The target is a glutaredoxin domain-containing protein from Microbacterium.

Target sequence: MSVVTVWTKPGCGPCAAVKTALTAAKVPFVERDLSAPDAAEDLKRFQRRGLASTPITEYSVKAVPGLLPSEIGEVIDLWRSDHHVEQT

Starting nanobody, numbered sequentially: QVQLVESGGGLVQAGGSLRLSCAASRSFDDFLAIGWYRQAPGKQRELVADIVNDRSINYADSVKGRFTIARDNAKNTAYLQMNSLKPEDTAVYYCNAIRLTKTAEVLWGQGTQVTVSS

Here is the predicted structure of the unmutated complex.
Amino acid sequence: MSVVTVWTKPGCGPCAAVKTALTAAKVPFVERDLSAPDAAEDLKRFQRRGLASTPITEYSVKAVPGLLPSEIGEVIDLWRSDHHVEQT
Amino acid sequence: QVQLVESGGGLVQAGGSLRLSCAASRSFDDFLAIGWYRQAPGKQRELVADIVNDRSINYADSVKGRFTIARDNAKNTAYLQMNSLKPEDTAVYYCNAIRLTKTAEVLWGQGTQVTVSS
């Protein structure tokens, strides 16, 4: 998985906040609708992990719920590490 | 509304140092990222340095080894230590932050001028 996925639903205000934050942080992402029929298996796999609602921000083995800056930041850190953004 | 206030800019001779400060009017607890951009006359605004998640630091290639970014969570302040300054570093420096709560806020300071003379 080479890009961040933001799992959303129609009318999800907090989902917009995550997308805005990733855009401002210059992290590319794709958006996927967790309520769409082709996401039924993804919804089940998230539910088994106790991830009940959107937004879910996913990259590699990480999937984090909601708007907590520390959790979103961990996804960004992992992405930057993988994509030759230098770290100190 | 959260505000960012820059300070520390000025005129300095080449080879000199400056320390820029960016004070936030709120706790850094909700800040996903904080950093510095600069814009020289006739050029696009460019990233100088940022900190994501109070850990992940990125520097522009042109400043690596000369500039150091840090954040002091107790003072809600970020710093850019600029050493070995060159005339090419002359620009307006802007503090930038991303605050993530129920919404995302992208914040910019008013800018502080840094002028490096030969």

All structures and binding effects here are model predictions, not experimental findings.

## Candidate 1

The starting nanobody is the first template, the design to beat. Its A33 in CDR1 has no steady target contact, while its N53 in CDR2 meets target S70 and G73 and hydrogen-bonds to D77. What follows from A to V at position 33 and N to A at position 53?

Result: The pair is predicted to be strongly beneficial and enters the template. V33 grazes target A25, A53 brushes P69, S70 and G73, and binder R55 gains E74 while L100 loses P69. Small nonpolar groups may suit these helices, though neither mutation is tested alone.

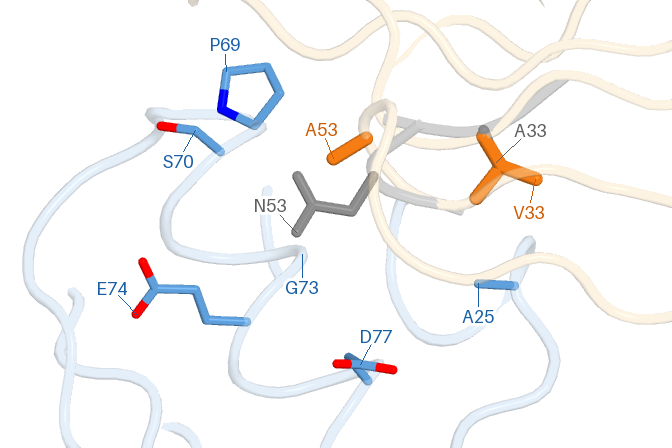
N53A and A33V near target A25, P69, S70 and D77, with old side chains gray, new ones orange and target residues blue. The close-ups each come from a single predicted structure, whose polar contacts are dashed; the text follows the consensus of the predictions, so the two can differ.

## Candidate 2

In CDR3, T101 skims target L67, and A104 rests against A17, T20 and A21. How do T to E at position 101 and A to R at position 104 fare?

Result: The calculation strongly disfavors them and finds no reliable binding arrangement. Arginine may be too large where alanine lies against the helix, but the glutamate could also be responsible.

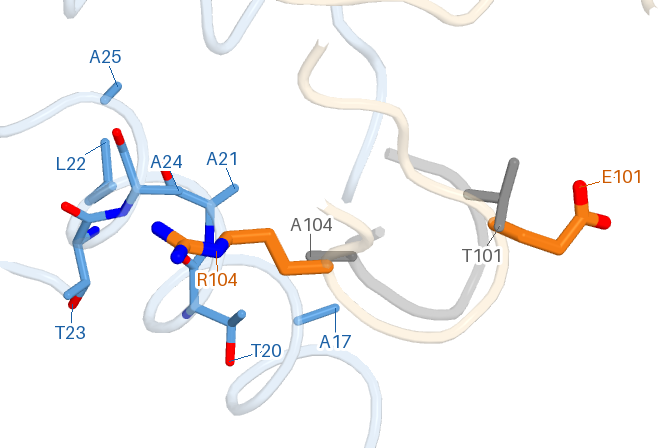
A104R and T101E, superimposed, with target A17, T20 and A21.

## Candidate 3

Binder N58 in CDR2 lightly touches target R80 and V85, as K102 in CDR3 does P14, A17 and L67. What about N to W at position 58 with K to Y at position 102?

Result: This candidate is superior by the score and becomes the template. W58 hydrogen-bonds to the target's V85 backbone and lies against Q87, while Y102 only grazes A17 and L67. The contacts point to tryptophan's broad ring, without isolating its effect.

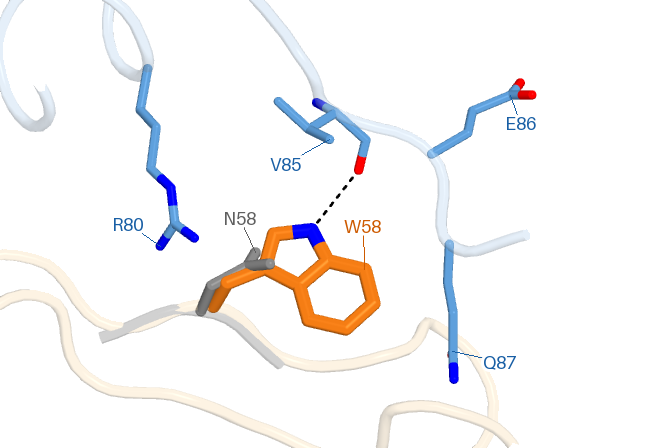
N58W beside target R80, V85, E86 and Q87.

## Candidate 4

Binder S56 in CDR2 sits against target D77 and hydrogen-bonds to it. What does S to R at position 56 do?

Result: The mutation is predicted to be deleterious, although R56 forms a salt bridge with D77. Burying a long, flexible side chain near target R80 may cost more than the charge pair returns.

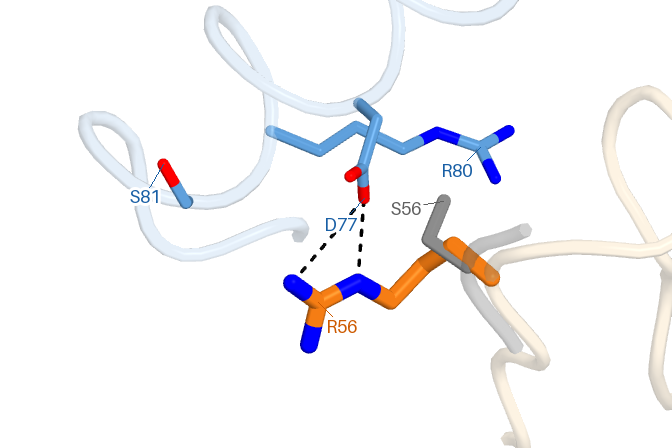
S56R with target D77, R80 and S81.

## Candidate 5

L32 in CDR1 nestles against target P69, I72 and I76, and binder W58 engages V85 and Q87. How does the model judge L to Y at position 32 with W to T at position 58?

Result: Binding is much less likely, by the model, and no dependable placement emerges. Tyrosine may crowd the hydrophobic patch, threonine may be too short, or both.

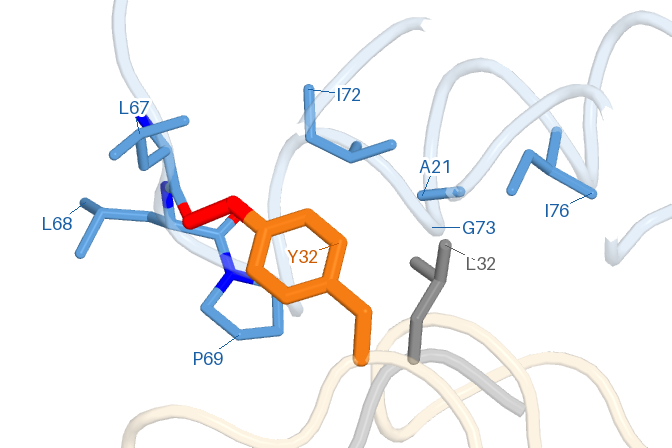
L32Y among target P69, I72 and I76.

## Candidate 6

Binder V33 grazes target A25, while W58 bonds to the V85 backbone and contacts Q87. What happens with V to A at position 33 and W to N at position 58, both starting residues?

Result: The candidate is far inferior by the score. A33 has no steady contact and N58 merely brushes target R80. Binder V52 loses G73, although S56 gains a hydrogen bond to R80 and Y102 meets P14. At least one of the larger side chains appears to matter.

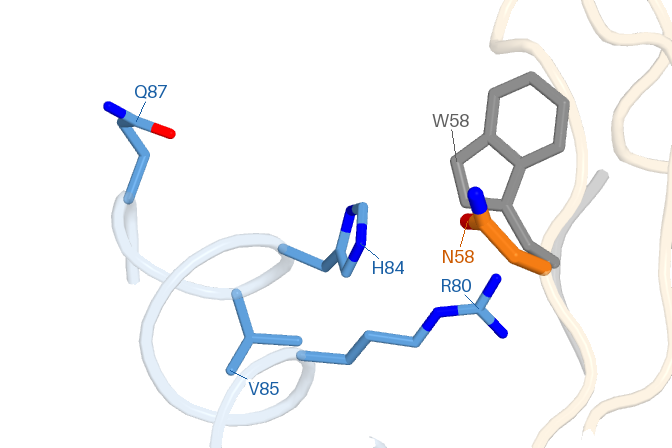
W58N near target R80, V85 and Q87.

## Candidate 7

Binder S56 hydrogen-bonds to target D77, and I98 in CDR3 covers A21, A24 and A25. What is the effect of S to F at position 56 and I to S at position 98?

Result: The calculation heavily disfavors the pair and cannot place the binder with confidence. A greasy ring beside an aspartate and a small polar group over alanines are both plausible mismatches.

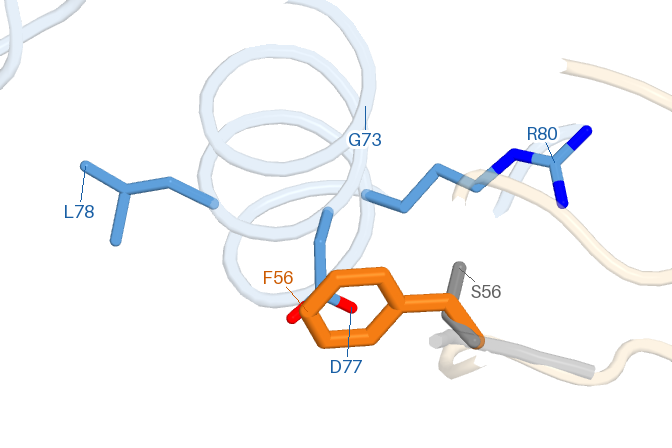
S56F, superimposed, with target G73, D77 and R80.

## Candidate 8

D30 in CDR1 only skims target P69. Does D to E at position 30 make a difference?

Result: It is predicted to be neutral, and the template stays. E30 keeps the same charge and faint contact, so the extra length probably matters little at this edge.

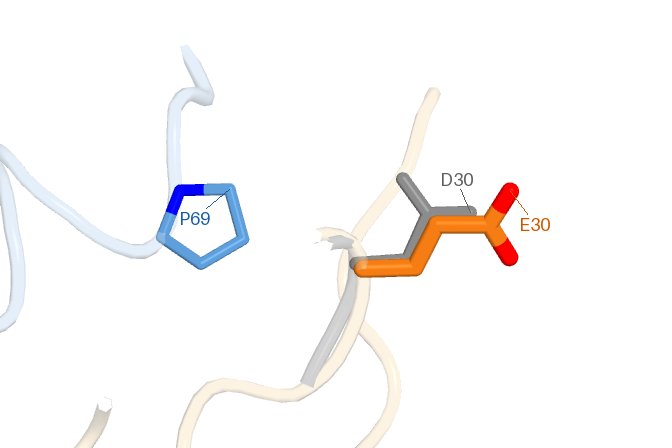
D30E beside target P69.

## Candidate 9

D50 in CDR2 forms a salt bridge with target R80. How does D to G at position 50 fare?

Result: The model rates binding far less likely, with no trustworthy arrangement. Glycine removes the negative charge, suggesting that the salt bridge anchors the binder.

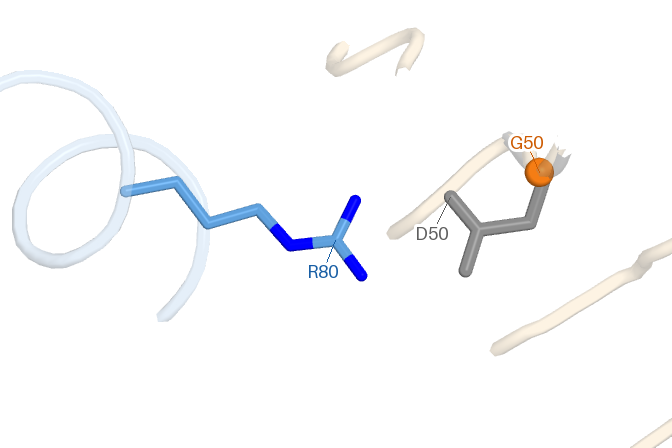
D50G, superimposed, with target R80.

## Candidate 10

Binder S56 bonds to target D77, and I98 lies over A21, A24 and A25. What about S to G at position 56 with I to Y at position 98?

Result: A strongly deleterious effect is predicted, and the complex is uncertain. Glycine gives up the hydroxyl and tyrosine may be too bulky for the alanine patch; their effects cannot be separated.

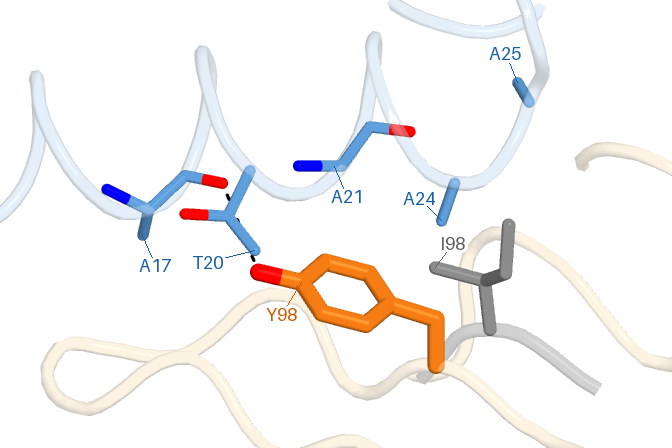
I98Y against target A21, A24 and A25.

## Candidate 11

Binder A53 brushes target P69, S70 and G73, and T101 brushes L67. What comes of A to P at position 53 and T to P at position 101?

Result: By the score this is much inferior, and no convincing complex forms in the model. Proline restricts the backbone and could distort either loop.

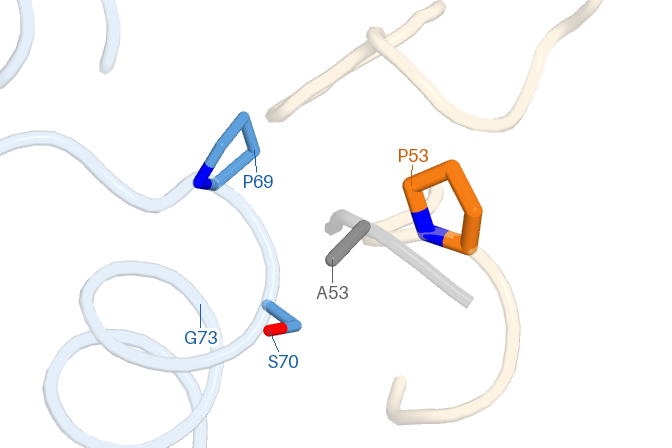
A53P near target P69, S70 and G73.

## Candidate 12

Binder D30 skims target P69, while I98 spans A21, A24 and A25. How do D to G at position 30 and I to V at position 98 compare?

Result: The calculation disfavors them. G30 still skims P69, but V98 no longer reaches A25, which binder V33 now contacts more fully. Binder V52 loses G73, and S56 loses its hydrogen bond to D77. Valine may be too short, though glycine could also loosen CDR1.

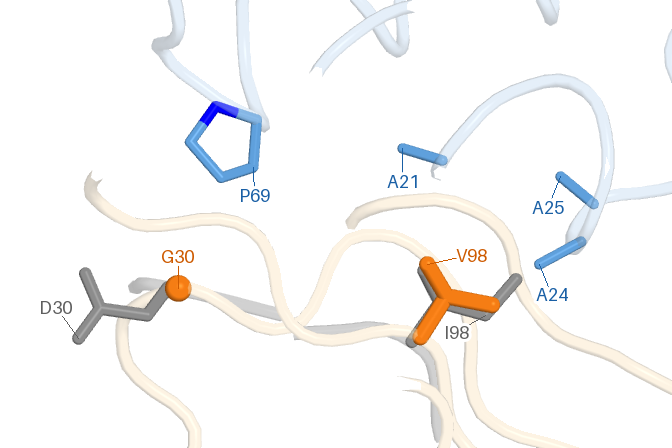
I98V and D30G with target A21, A24, A25 and P69.

## Candidate 13

Binder L32 sits on target P69, I72 and I76. What does L to K at position 32 do alone?

Result: It is predicted to be severely deleterious, leaving no reliable binding position. This nonpolar patch offers lysine's charge no partner, which likely explains the drop.

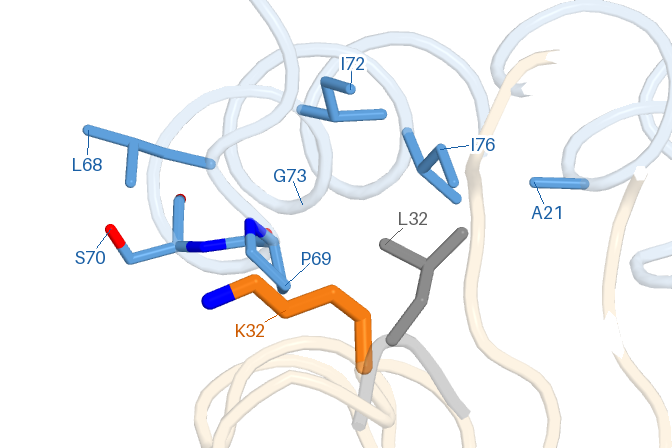
L32K, superimposed, among target P69, I72 and I76.

## Candidate 14

Binder S56 bonds to target D77, and V106 in CDR3 grazes A24. What follows from S to R at position 56 with V to T at position 106?

Result: The pair is inferior by the score. R56 again forms a salt bridge with D77, T106 still grazes A24, and binder W58 gains contact with R80. The decline resembles that for arginine alone, so threonine probably changes little.

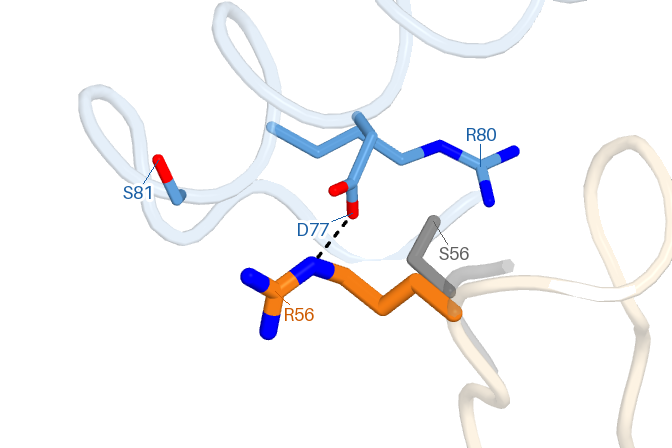
S56R beside target D77, R80 and S81.

## Candidate 15

Binder D50 pairs with target R80, and S56 with D77. What about D to R at position 50 and S to M at position 56?

Result: This candidate is much less likely to bind, by the model, which settles on no clear arrangement. R50 would be expected to repel R80, and methionine also removes serine's hydroxyl.

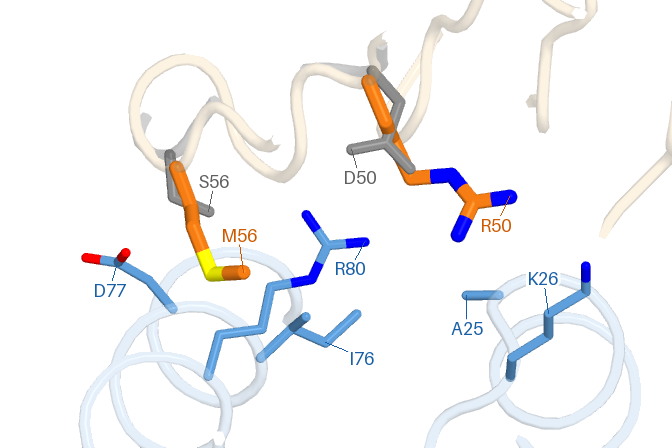
S56M and D50R, superimposed, with target D77 and R80.

## Candidate 16

F31 in CDR1 makes only faint contact with target P69. How does F to A at position 31 fare?

Result: The calculation strongly disfavors it. A31 keeps the faint contact, and binder R55 loses E74. These contacts hardly explain the drop; perhaps the ring supports the loop carrying L32.

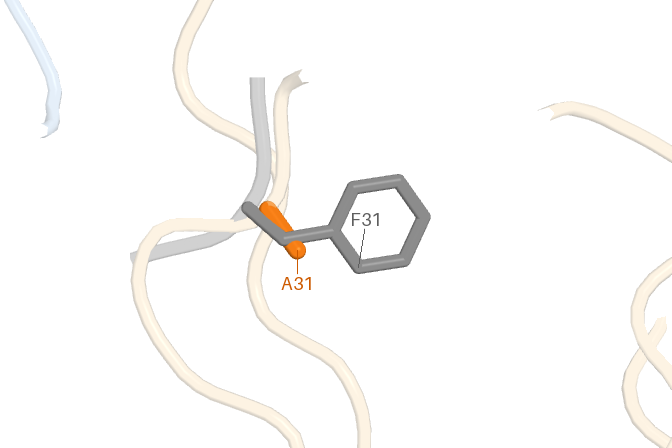
Close-up of F31A, with no target residue near enough to be drawn.

## Candidate 17

Binder D50 is salt-bridged to target R80. What happens with D to H at position 50?

Result: The predicted effect is strongly deleterious, and the binder's placement is uncertain. Histidine is polar but, like glycine, lacks the negative charge that R80 seems to need.

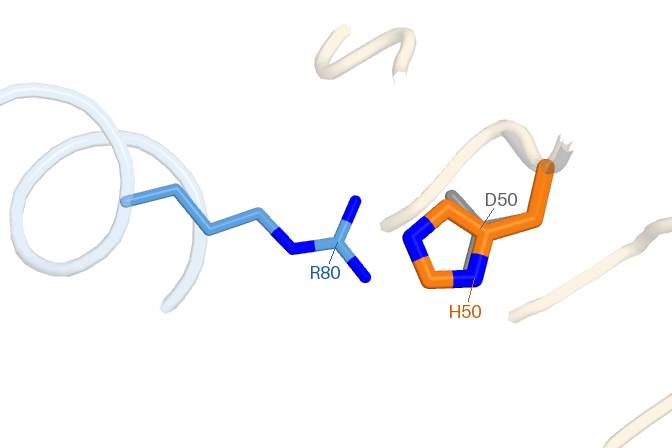
D50H, superimposed, with target R80.

## Candidate 18

D54 in CDR2 has no steady target contact. What does D to G at position 54 do?

Result: The calculation favors it, and it joins the template. G54 brushes target S70, G73, E74 and D77. Binder A53 settles onto P69, S56 adds a backbone hydrogen bond to D77 and contact with E86, and R55 loses E74. Removing a negative charge near E74 and D77 may let the loop approach, perhaps helped by glycine's flexibility.

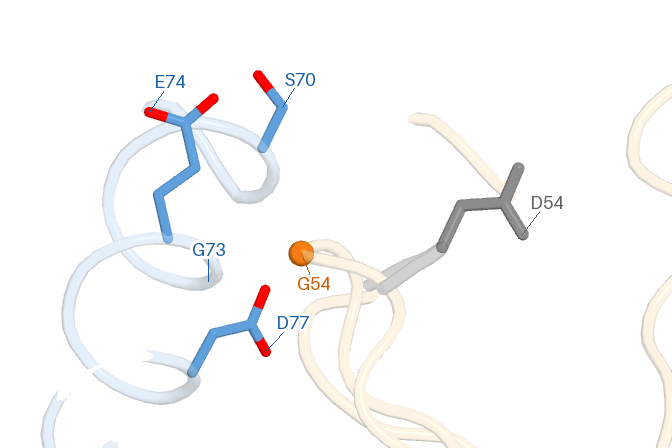
D54G, superimposed, near target S70, G73, E74 and D77.

## What the target wants

Candidate 18 is the best design overall, far superior to the start by the score and with a confidently predicted interface. It carries V33, A53, G54, W58 and Y102.

Final sequence: QVQLVESGGGLVQAGGSLRLSCAASRSFDDFLVIGWYRQAPGKQRELVADIVAGRSIWYADSVKGRFTIARDNAKNTAYLQMNSLKPEDTAVYYCNAIRLTYTAEVLWGQGTQVTVSS

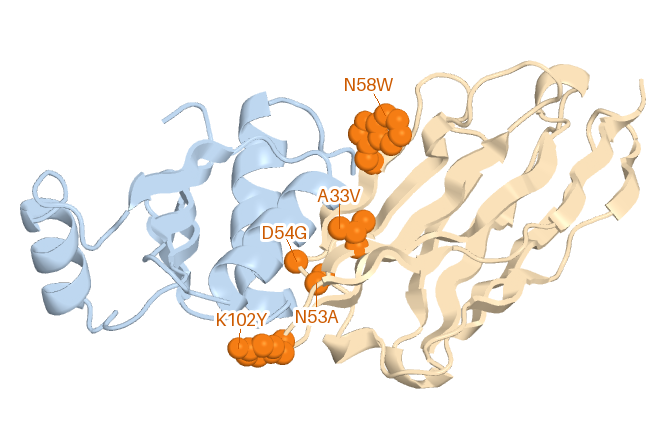
The final complex, target pale blue and binder pale orange, with side chains that differ from the start as orange spheres.

The predictions favor aliphatic side chains against the target's helices: binder L32 on P69, I72 and I76, V52 on G73, I76 and R80, I98 on A21, A24 and A25, and L100 and a small A104 around A17 and A21. Positions 52 and 100 are never mutated, so their roles rest on modelled contacts.

In CDR2, they favor a negative charge at position 50 for target R80, small residues at 53 and 54, and serine at 56 for D77. Binder W58 lies on V85 while I57, Y59 and K64 engage Q87. Elsewhere, binder Y102 meets P14, and framework Y37 hydrogen-bonds to K26.

The predictions argue against losing the charge at binder position 50, placing lysine at 32 or arginine at 56, and removing the ring at 31. Resizing I98, enlarging A104 and adding loop prolines also look unfavorable, though each is tested only alongside another mutation.